Editing a nanobody against an Acinetobacter DUF7674 protein

The target was a DUF7674 domain-containing protein from an unclassified Acinetobacter: MINQEIFFDKLFDLVPKLRLFYENEKMEWLPDNPPVTFLMSNLAREILKERFDIDIFSKLFIIIEDGVNSEKIGDAVATGFLESLYFNSNNLEKKMFLSLMGVNSKTYIISLCEFHGISL

The starting nanobody, numbered sequentially along its chain: QVQLVETGGGLVQPGGSLKLSCAASGSSISKYFMGWYRQAPGKQRELVATMSGAVPIISEDSVKGRFTISRDNAKNTVYLQMNSLKPEDTAVYYCNAKRVLRGDLNYWGQGTQVTVSS

Modelled complex:
Amino acid sequence: MINQEIFFDKLFDLVPKLRLFYENEKMEWLPDNPPVTFLMSNLAREILKERFDIDIFSKLFIIIEDGVNSEKIGDAVATGFLESLYFNSNNLEKKMFLSLMGVNSKTYIISLCEFHGISL
Amino acid sequence: QVQLVETGGGLVQPGGSLKLSCAASGSSISKYFMGWYRQAPGKQRELVATMSGAVPIISEDSVKGRFTISRDNAKNTVYLQMNSLKPEDTAVYYCNAKRVLRGDLNYWGQGTQVTVSS
């Protein structure tokens, strides 16, 4: 079961550009620490600024599913990273992302949309 | 076990404002989908506004632009700011907390009465 450090390491191994963005975000909050959900939301938004191929997103959603299943960080991954990635994506991206989501990630997004009264 | 307590209801004139509070205990509201519902006498409960970790959403068209949902994680409290109130907003307002990552956990408050009348 992954923790916060492992989740970010896997993410940065997949998308190395995110490490500098992450470090700059943390530096702007010094001497305090930003909430982890804030960091995850902003990283998700940065991913959407890039034109990655489906292969990268497929691997990303494996990392997301592992994170969602974690007792330690699952809430932050779901409410911060996954929500931000899905809600800030366009309609074409939403269809692709839904097809790539693991079971618990998909269940979370379906339940979220139902709760908000949003059509998938 | 999560407990939700609504406050801030009352009698107000048309055009007036109220701010409802939903204080939560037993768990952090950051883990939950938070919602405000309302129910007028003899009518079905209707969804008014929802908030998840990423986005607040006003679900009812008749209140868009007038109502705002927000939260204060430090106080473990969710709010419904209601402006430009109309008689048709008269209802009991209920707070709801739902979490899907731990099965279907679903909690309701006792409600707070809002009455908009001259």

All structures and outcomes here are computed predictions, and none has been verified by experiment.

The first design changed the binder's valine 100 to leucine, and predicted binding fell far below that of the starting nanobody, the initial baseline. Val100, in CDR3, had rested against the target's Tyr108 and Ser111, whereas the variant could not be placed reliably on the target. Leucine is only one carbon larger, but it branches farther from the backbone, so the site probably suited valine's compact shape. Valine stayed.

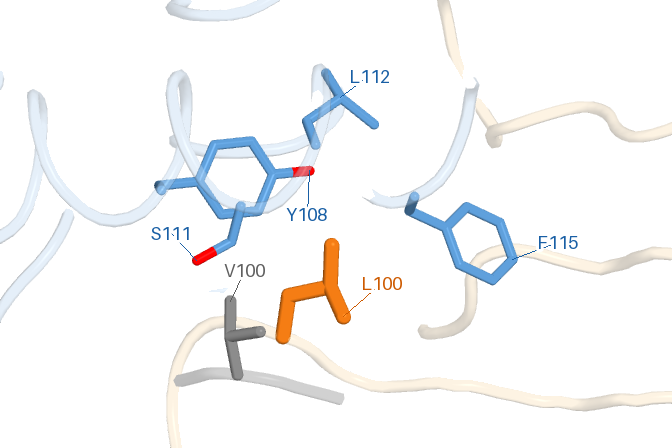
Valine 100 to leucine near the target's Tyr108, Ser111, Leu112 and Phe115, with the old side chain gray, the new one orange and target residues blue. Throughout, dashed lines are the polar contacts of just the one model drawn; the discussion ignores those that don't recur across predictions.

The design with phenylalanine 33 changed to alanine performed far worse than the baseline in the predictions. This CDR1 ring had lain across Tyr108, Ser111, Leu112 and Phe115, a largely hydrophobic face of a target helix. With only a methyl group in its place, no convincing complex emerged. I would infer that the ring supplied close nonpolar packing that alanine could not replace, and the edit was dropped.

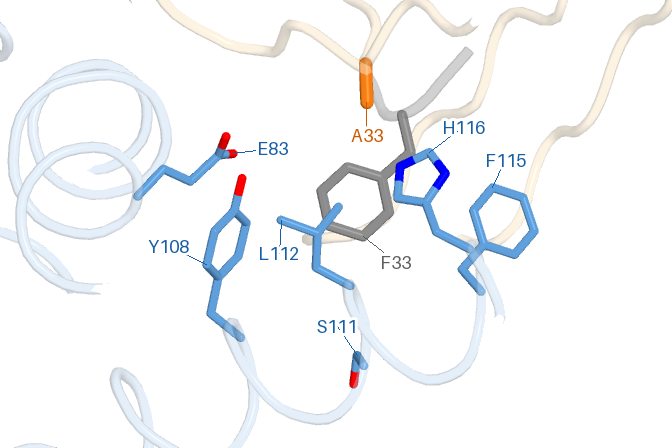
Phenylalanine 33 to alanine, with the target's Tyr108, Ser111, Leu112 and Phe115.

Changing isoleucine 57 to arginine raised the predicted affinity. In CDR2, Ile57 had leaned on the target's His116 and Ile118, and arginine touched the same pair. Its long aliphatic stem can stand in for a hydrophobic side chain while its charged tip stays hydrated, but the unchanged contacts did not explain the gain. Arg57 became part of the baseline.

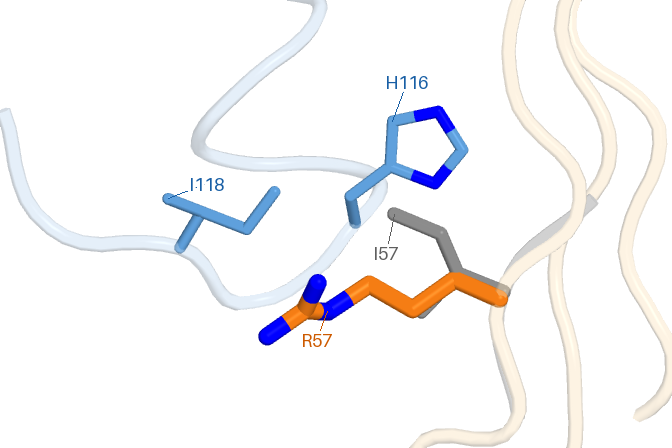
Isoleucine 57 to arginine beside the target's His116 and Ile118.

With alanine 54 changed to serine, affinity was expected to stay about the same. Ala54, also in CDR2, had made a backbone hydrogen bond to the target's Glu83 and nestled against Glu83 and Ser84. Serine kept the bond but lost the packing, while the binder's Ser52 picked up a contact with the target's Leu112. Because the bond came from the main chain, either small residue could presumably provide it. The baseline kept alanine.

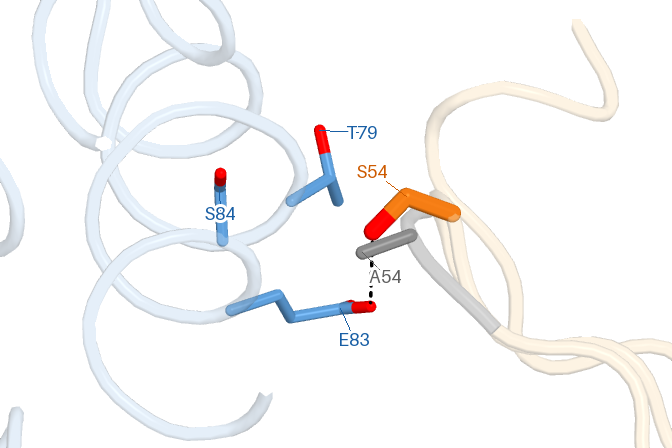
Alanine 54 to serine, with the target's Thr79, Glu83 and Ser84.

Next came glycine 53 to aspartate, a variant predicted to bind far less strongly than the baseline. Gly53 had also hydrogen-bonded to the target's Glu83 through its backbone, and the variant had no dependable binding mode. Aspartate would bring a negative charge close to that glutamate, and add a side chain where the loop may have needed glycine's small size and flexibility. Either could account for the loss, and glycine was retained.

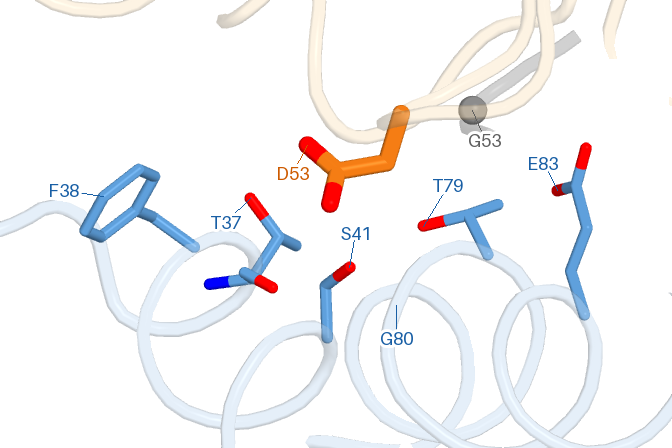
Glycine 53 to aspartate, with the target's Thr37, Phe38, Thr79 and Glu83.

The edit of serine 52 to methionine severely impaired modelled binding. Ser52 had linked CDR2 to two target residues, Glu83 and His116, by hydrogen bonds. Methionine has no hydroxyl and needs much more room, which probably explains why the variant's position on the target became uncertain. It was not carried forward.

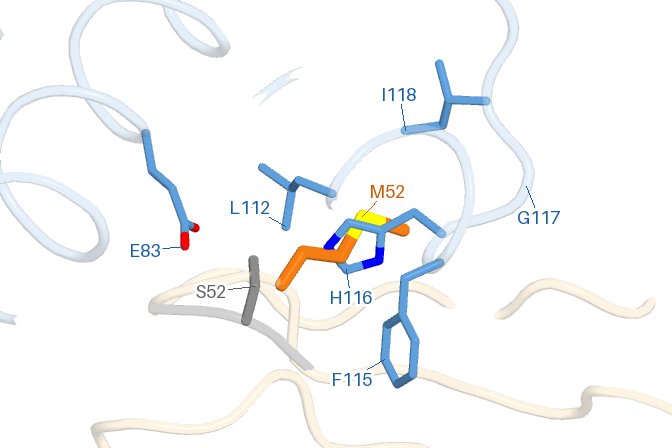
Serine 52 to methionine, laid onto the earlier design's pose, with the target's Glu83, Leu112, Phe115 and His116.

Against the target, the arginine 99 to methionine design was computed to do far worse than the baseline. Arg99, in CDR3, had formed a salt bridge with the target's Asp75, and no trustworthy complex was found without it. Methionine offers a long, flexible chain but no charge, so the positive group was likely what mattered. Arginine remained.

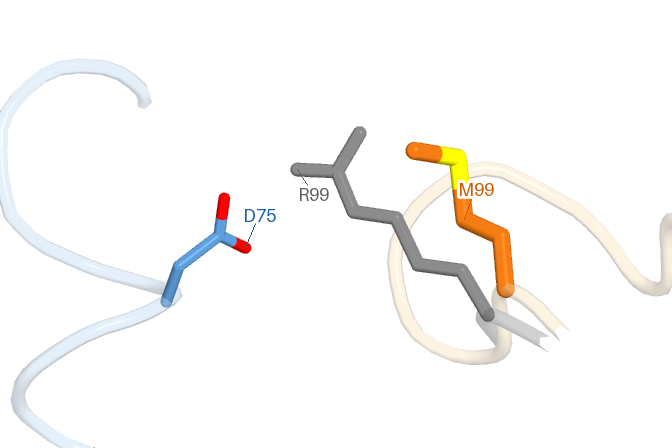
Arginine 99 to methionine opposite the target's Asp75.

Changing the adjacent lysine 98 to isoleucine sharply lowered predicted affinity. Lys98 had packed against the target's Phe115, but the isoleucine variant did not settle into a credible pose. A more hydrophobic residue might seem a natural partner for a phenyl ring. Lysine, however, can lay its methylenes along a ring and present a cation to it, and a shorter, branched side chain may have lacked the reach or the charge. This edit was dropped too.

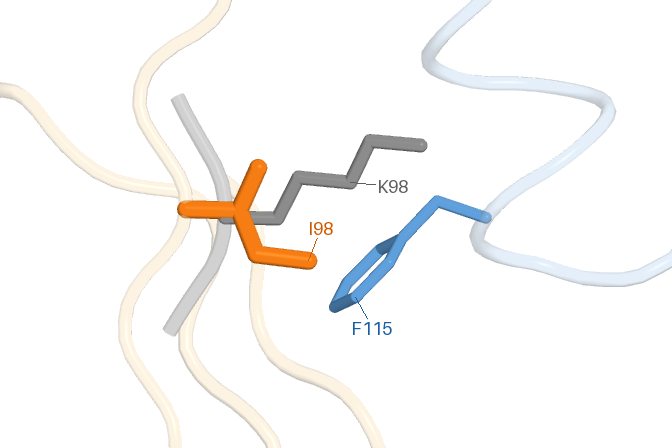
Lysine 98 to isoleucine next to the target's Phe115.

With threonine 50 changed to isoleucine, affinity was expected to fall steeply. Thr50, at the start of CDR2, had touched the target's Phe115 and His116 and hydrogen-bonded to the histidine. The variant could not be docked with confidence. Isoleucine keeps threonine's branching but swaps the hydroxyl for an ethyl group, so the lost bond, the added bulk or both were plausibly responsible. Threonine was kept.

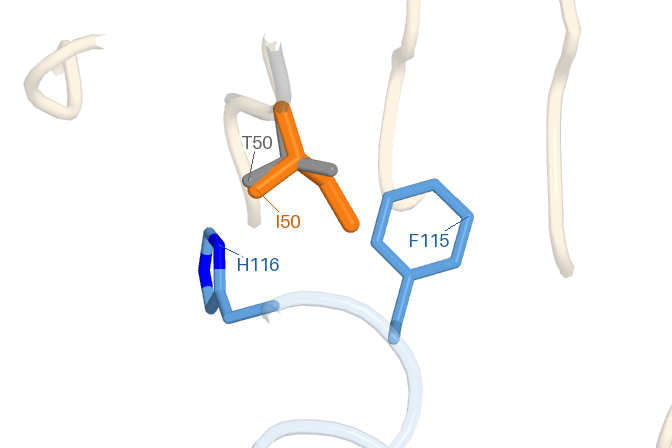
Threonine 50 to isoleucine, superposed on the earlier design's pose, with the target's Phe115 and His116.

The aspartate 104 to valine variant was predicted to bind more strongly than the baseline. Neither residue at this CDR3 position made a lasting contact with the target, so the contacts offered no explanation. Removing a negative charge might help a loop that faces the target's acidic Glu71 and Asp75, or valine might alter the loop's shape, but both ideas are conjecture. Val104 joined Arg57 in the baseline.

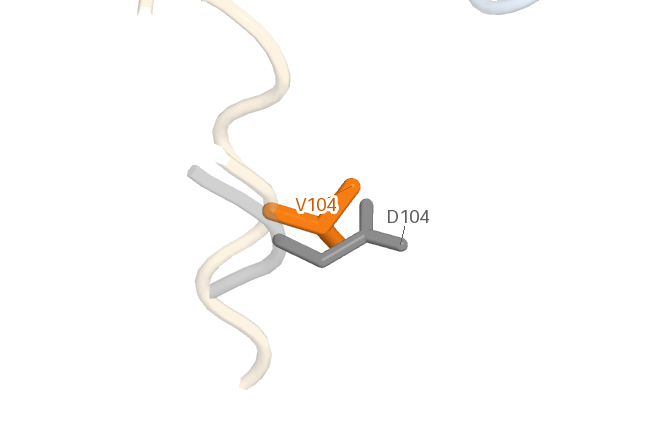
Aspartate 104 to valine, with no target residue close enough to draw.

Another edit at position 50, threonine to histidine, greatly weakened computed binding. In place of threonine's packing on the target's Phe115 and His116 and its bond to the latter, there was again no reliable complex. Histidine can form hydrogen bonds, so polarity alone was evidently insufficient. Taken with isoleucine, this suggested a tight space that needed a small side chain with a well-placed hydroxyl, and Thr50 stayed.

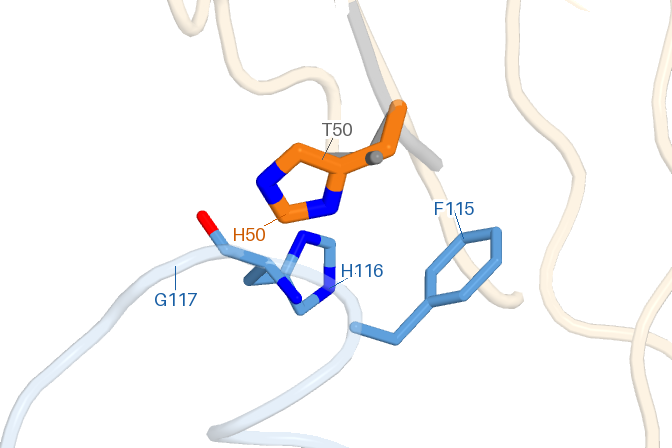
Threonine 50 to histidine, laid onto the earlier design's pose, with the target's Phe115, His116 and Gly117.

The arginine 102 to glycine design fared worse than the baseline in the predictions. From CDR3, Arg102 had hydrogen-bonded to the backbone of the target's Val68 and Ser70, lain against Glu71 and formed a salt bridge with Asp75. Glycine held none of these contacts. A long, cationic hydrogen-bond donor suits such a patch of backbone oxygens and acidic side chains, and its removal probably caused the decline. Arginine was retained.

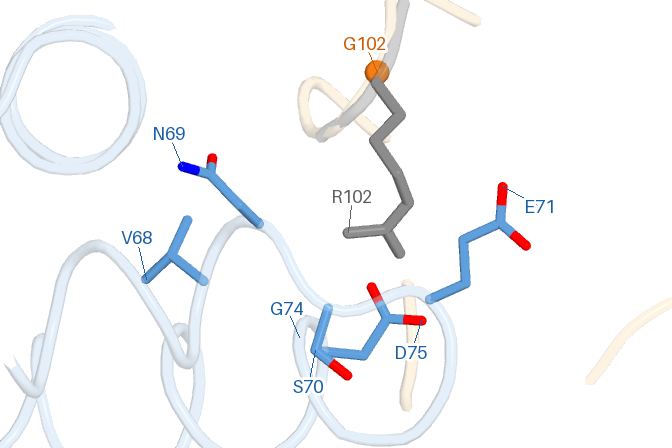
Arginine 102 to glycine, with the target's Val68, Ser70, Glu71 and Asp75.

Changing phenylalanine 33 to tyrosine cut the predicted affinity drastically. The edit added only a hydroxyl to the ring that had covered the target's Tyr108, Ser111, Leu112 and Phe115, yet the variant had no well-defined pose. The hydroxyl may have been crowded, or buried without a partner. Since alanine had also done badly, the site appeared closely fitted to phenylalanine, which remained.

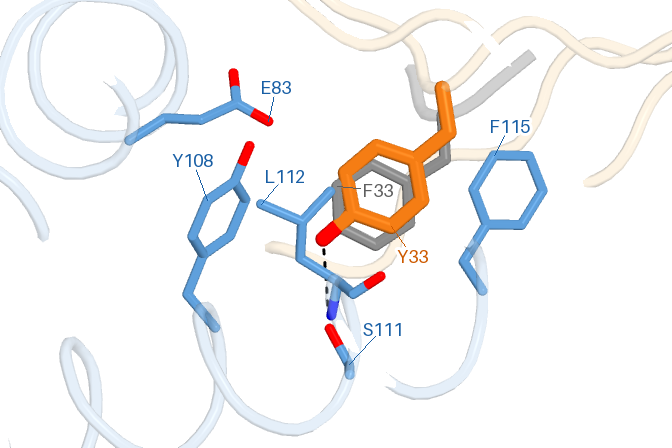
Phenylalanine 33 to tyrosine, with the target's Glu83, Tyr108, Leu112 and Phe115.

On reverting arginine 57 to isoleucine, affinity was expected to decrease. In this baseline, Arg57 had hydrogen-bonded to the backbone of the target's His116 as well as packing on His116 and Ile118, while the restored isoleucine made no consistent contact. The comparison thus favored arginine in both directions, perhaps because it could reach main-chain oxygens and donate a bond that isoleucine could not. Arg57 stayed.

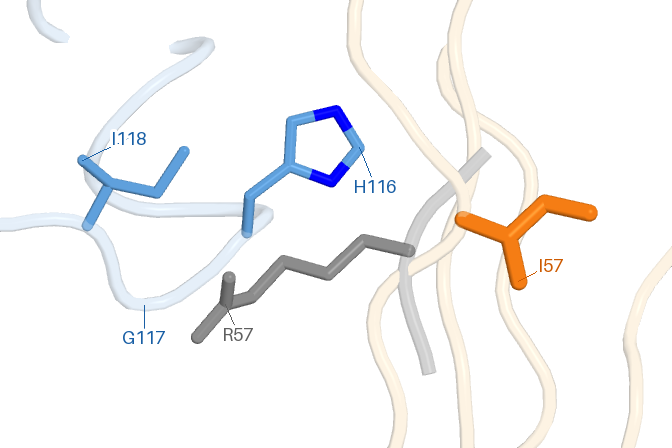
Arginine 57 to isoleucine beside the target's His116, Gly117 and Ile118.

The proline 56 to serine variant was predicted to bind far more strongly than the baseline. Neither proline nor serine stayed in contact with the target, but the neighboring Arg57 gained a hydrogen bond to the backbone of the target's Gly117. Proline restricts the main chain, so replacing it may have let CDR2 position the arginine better. Ser56 was carried into the baseline.

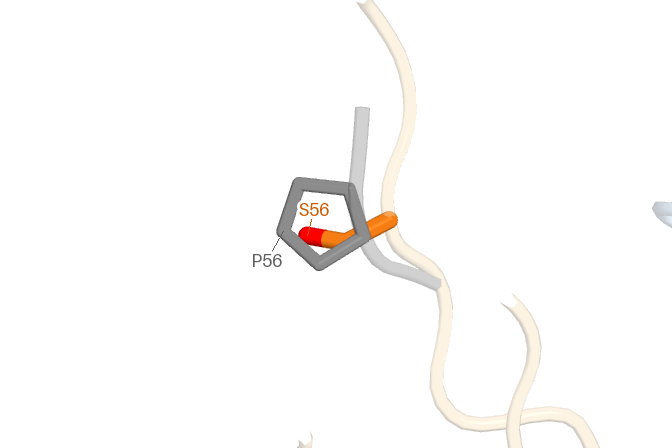
Proline 56 to serine, with no target residue near enough to be shown.

Changing valine 55 to threonine impaired modelled binding. Val55, in CDR2, had sat against the target's Phe87 and His116, and threonine contacted the same two residues. The side chains are nearly identical in shape, so the likely cost was chemical: a hydroxyl replaced a methyl group beside aromatic rings, where it might shed water without gaining a hydrogen bond. Valine was kept.

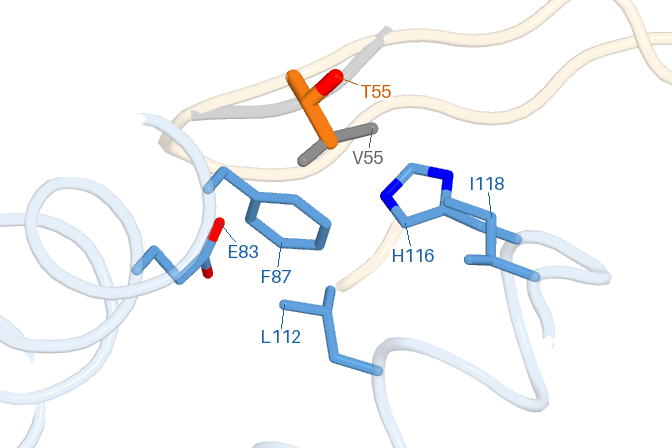
Valine 55 to threonine, with the target's Phe87, His116 and Ile118.

The best design overall combined isoleucine 57 to arginine, aspartate 104 to valine and proline 56 to serine. It had a confidently modelled interface and was predicted to bind far better than the starting nanobody: QVQLVETGGGLVQPGGSLKLSCAASGSSISKYFMGWYRQAPGKQRELVATMSGAVSRISEDSVKGRFTISRDNAKNTVYLQMNSLKPEDTAVYYCNAKRVLRGVLNYWGQGTQVTVSS

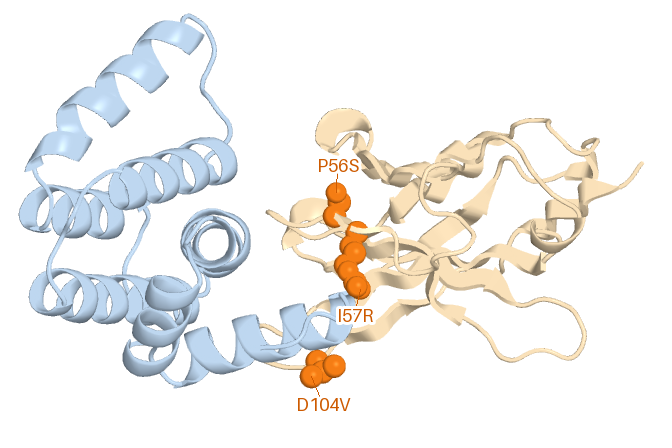
The whole final complex, with the target pale blue, the binder pale orange and the side chains that differ from the start as orange spheres.

For this target, the predictions favor a close fit around the helix carrying its Tyr108, Leu112, Phe115 and His116. On the binder, that means phenylalanine at 33, compact valine at 100, long-chained lysine at 98 and small, hydroxyl-bearing threonine at 50. In CDR2 they favor serine at 52, glycine at 53 and alanine or serine at 54 to hydrogen-bond with the target's Glu83, and nonpolar valine at 55 against its Phe87. Arginine is preferred at 57, reaching the target's backbone at His116 and Gly117, and at 99 and 102, facing the acidic region around its Glu71 and Asp75.

The predictions argue against extra bulk at binder positions 33, 50, 52 and 100, loss of the ring at 33, an acid at 53, a hydroxyl at 55, and uncharged replacements at 98, 99 or 102. Just outside the contact surface, they favor serine over proline at 56 and valine over aspartate at 104, so loop residues that make no steady contact with the target also deserve attention.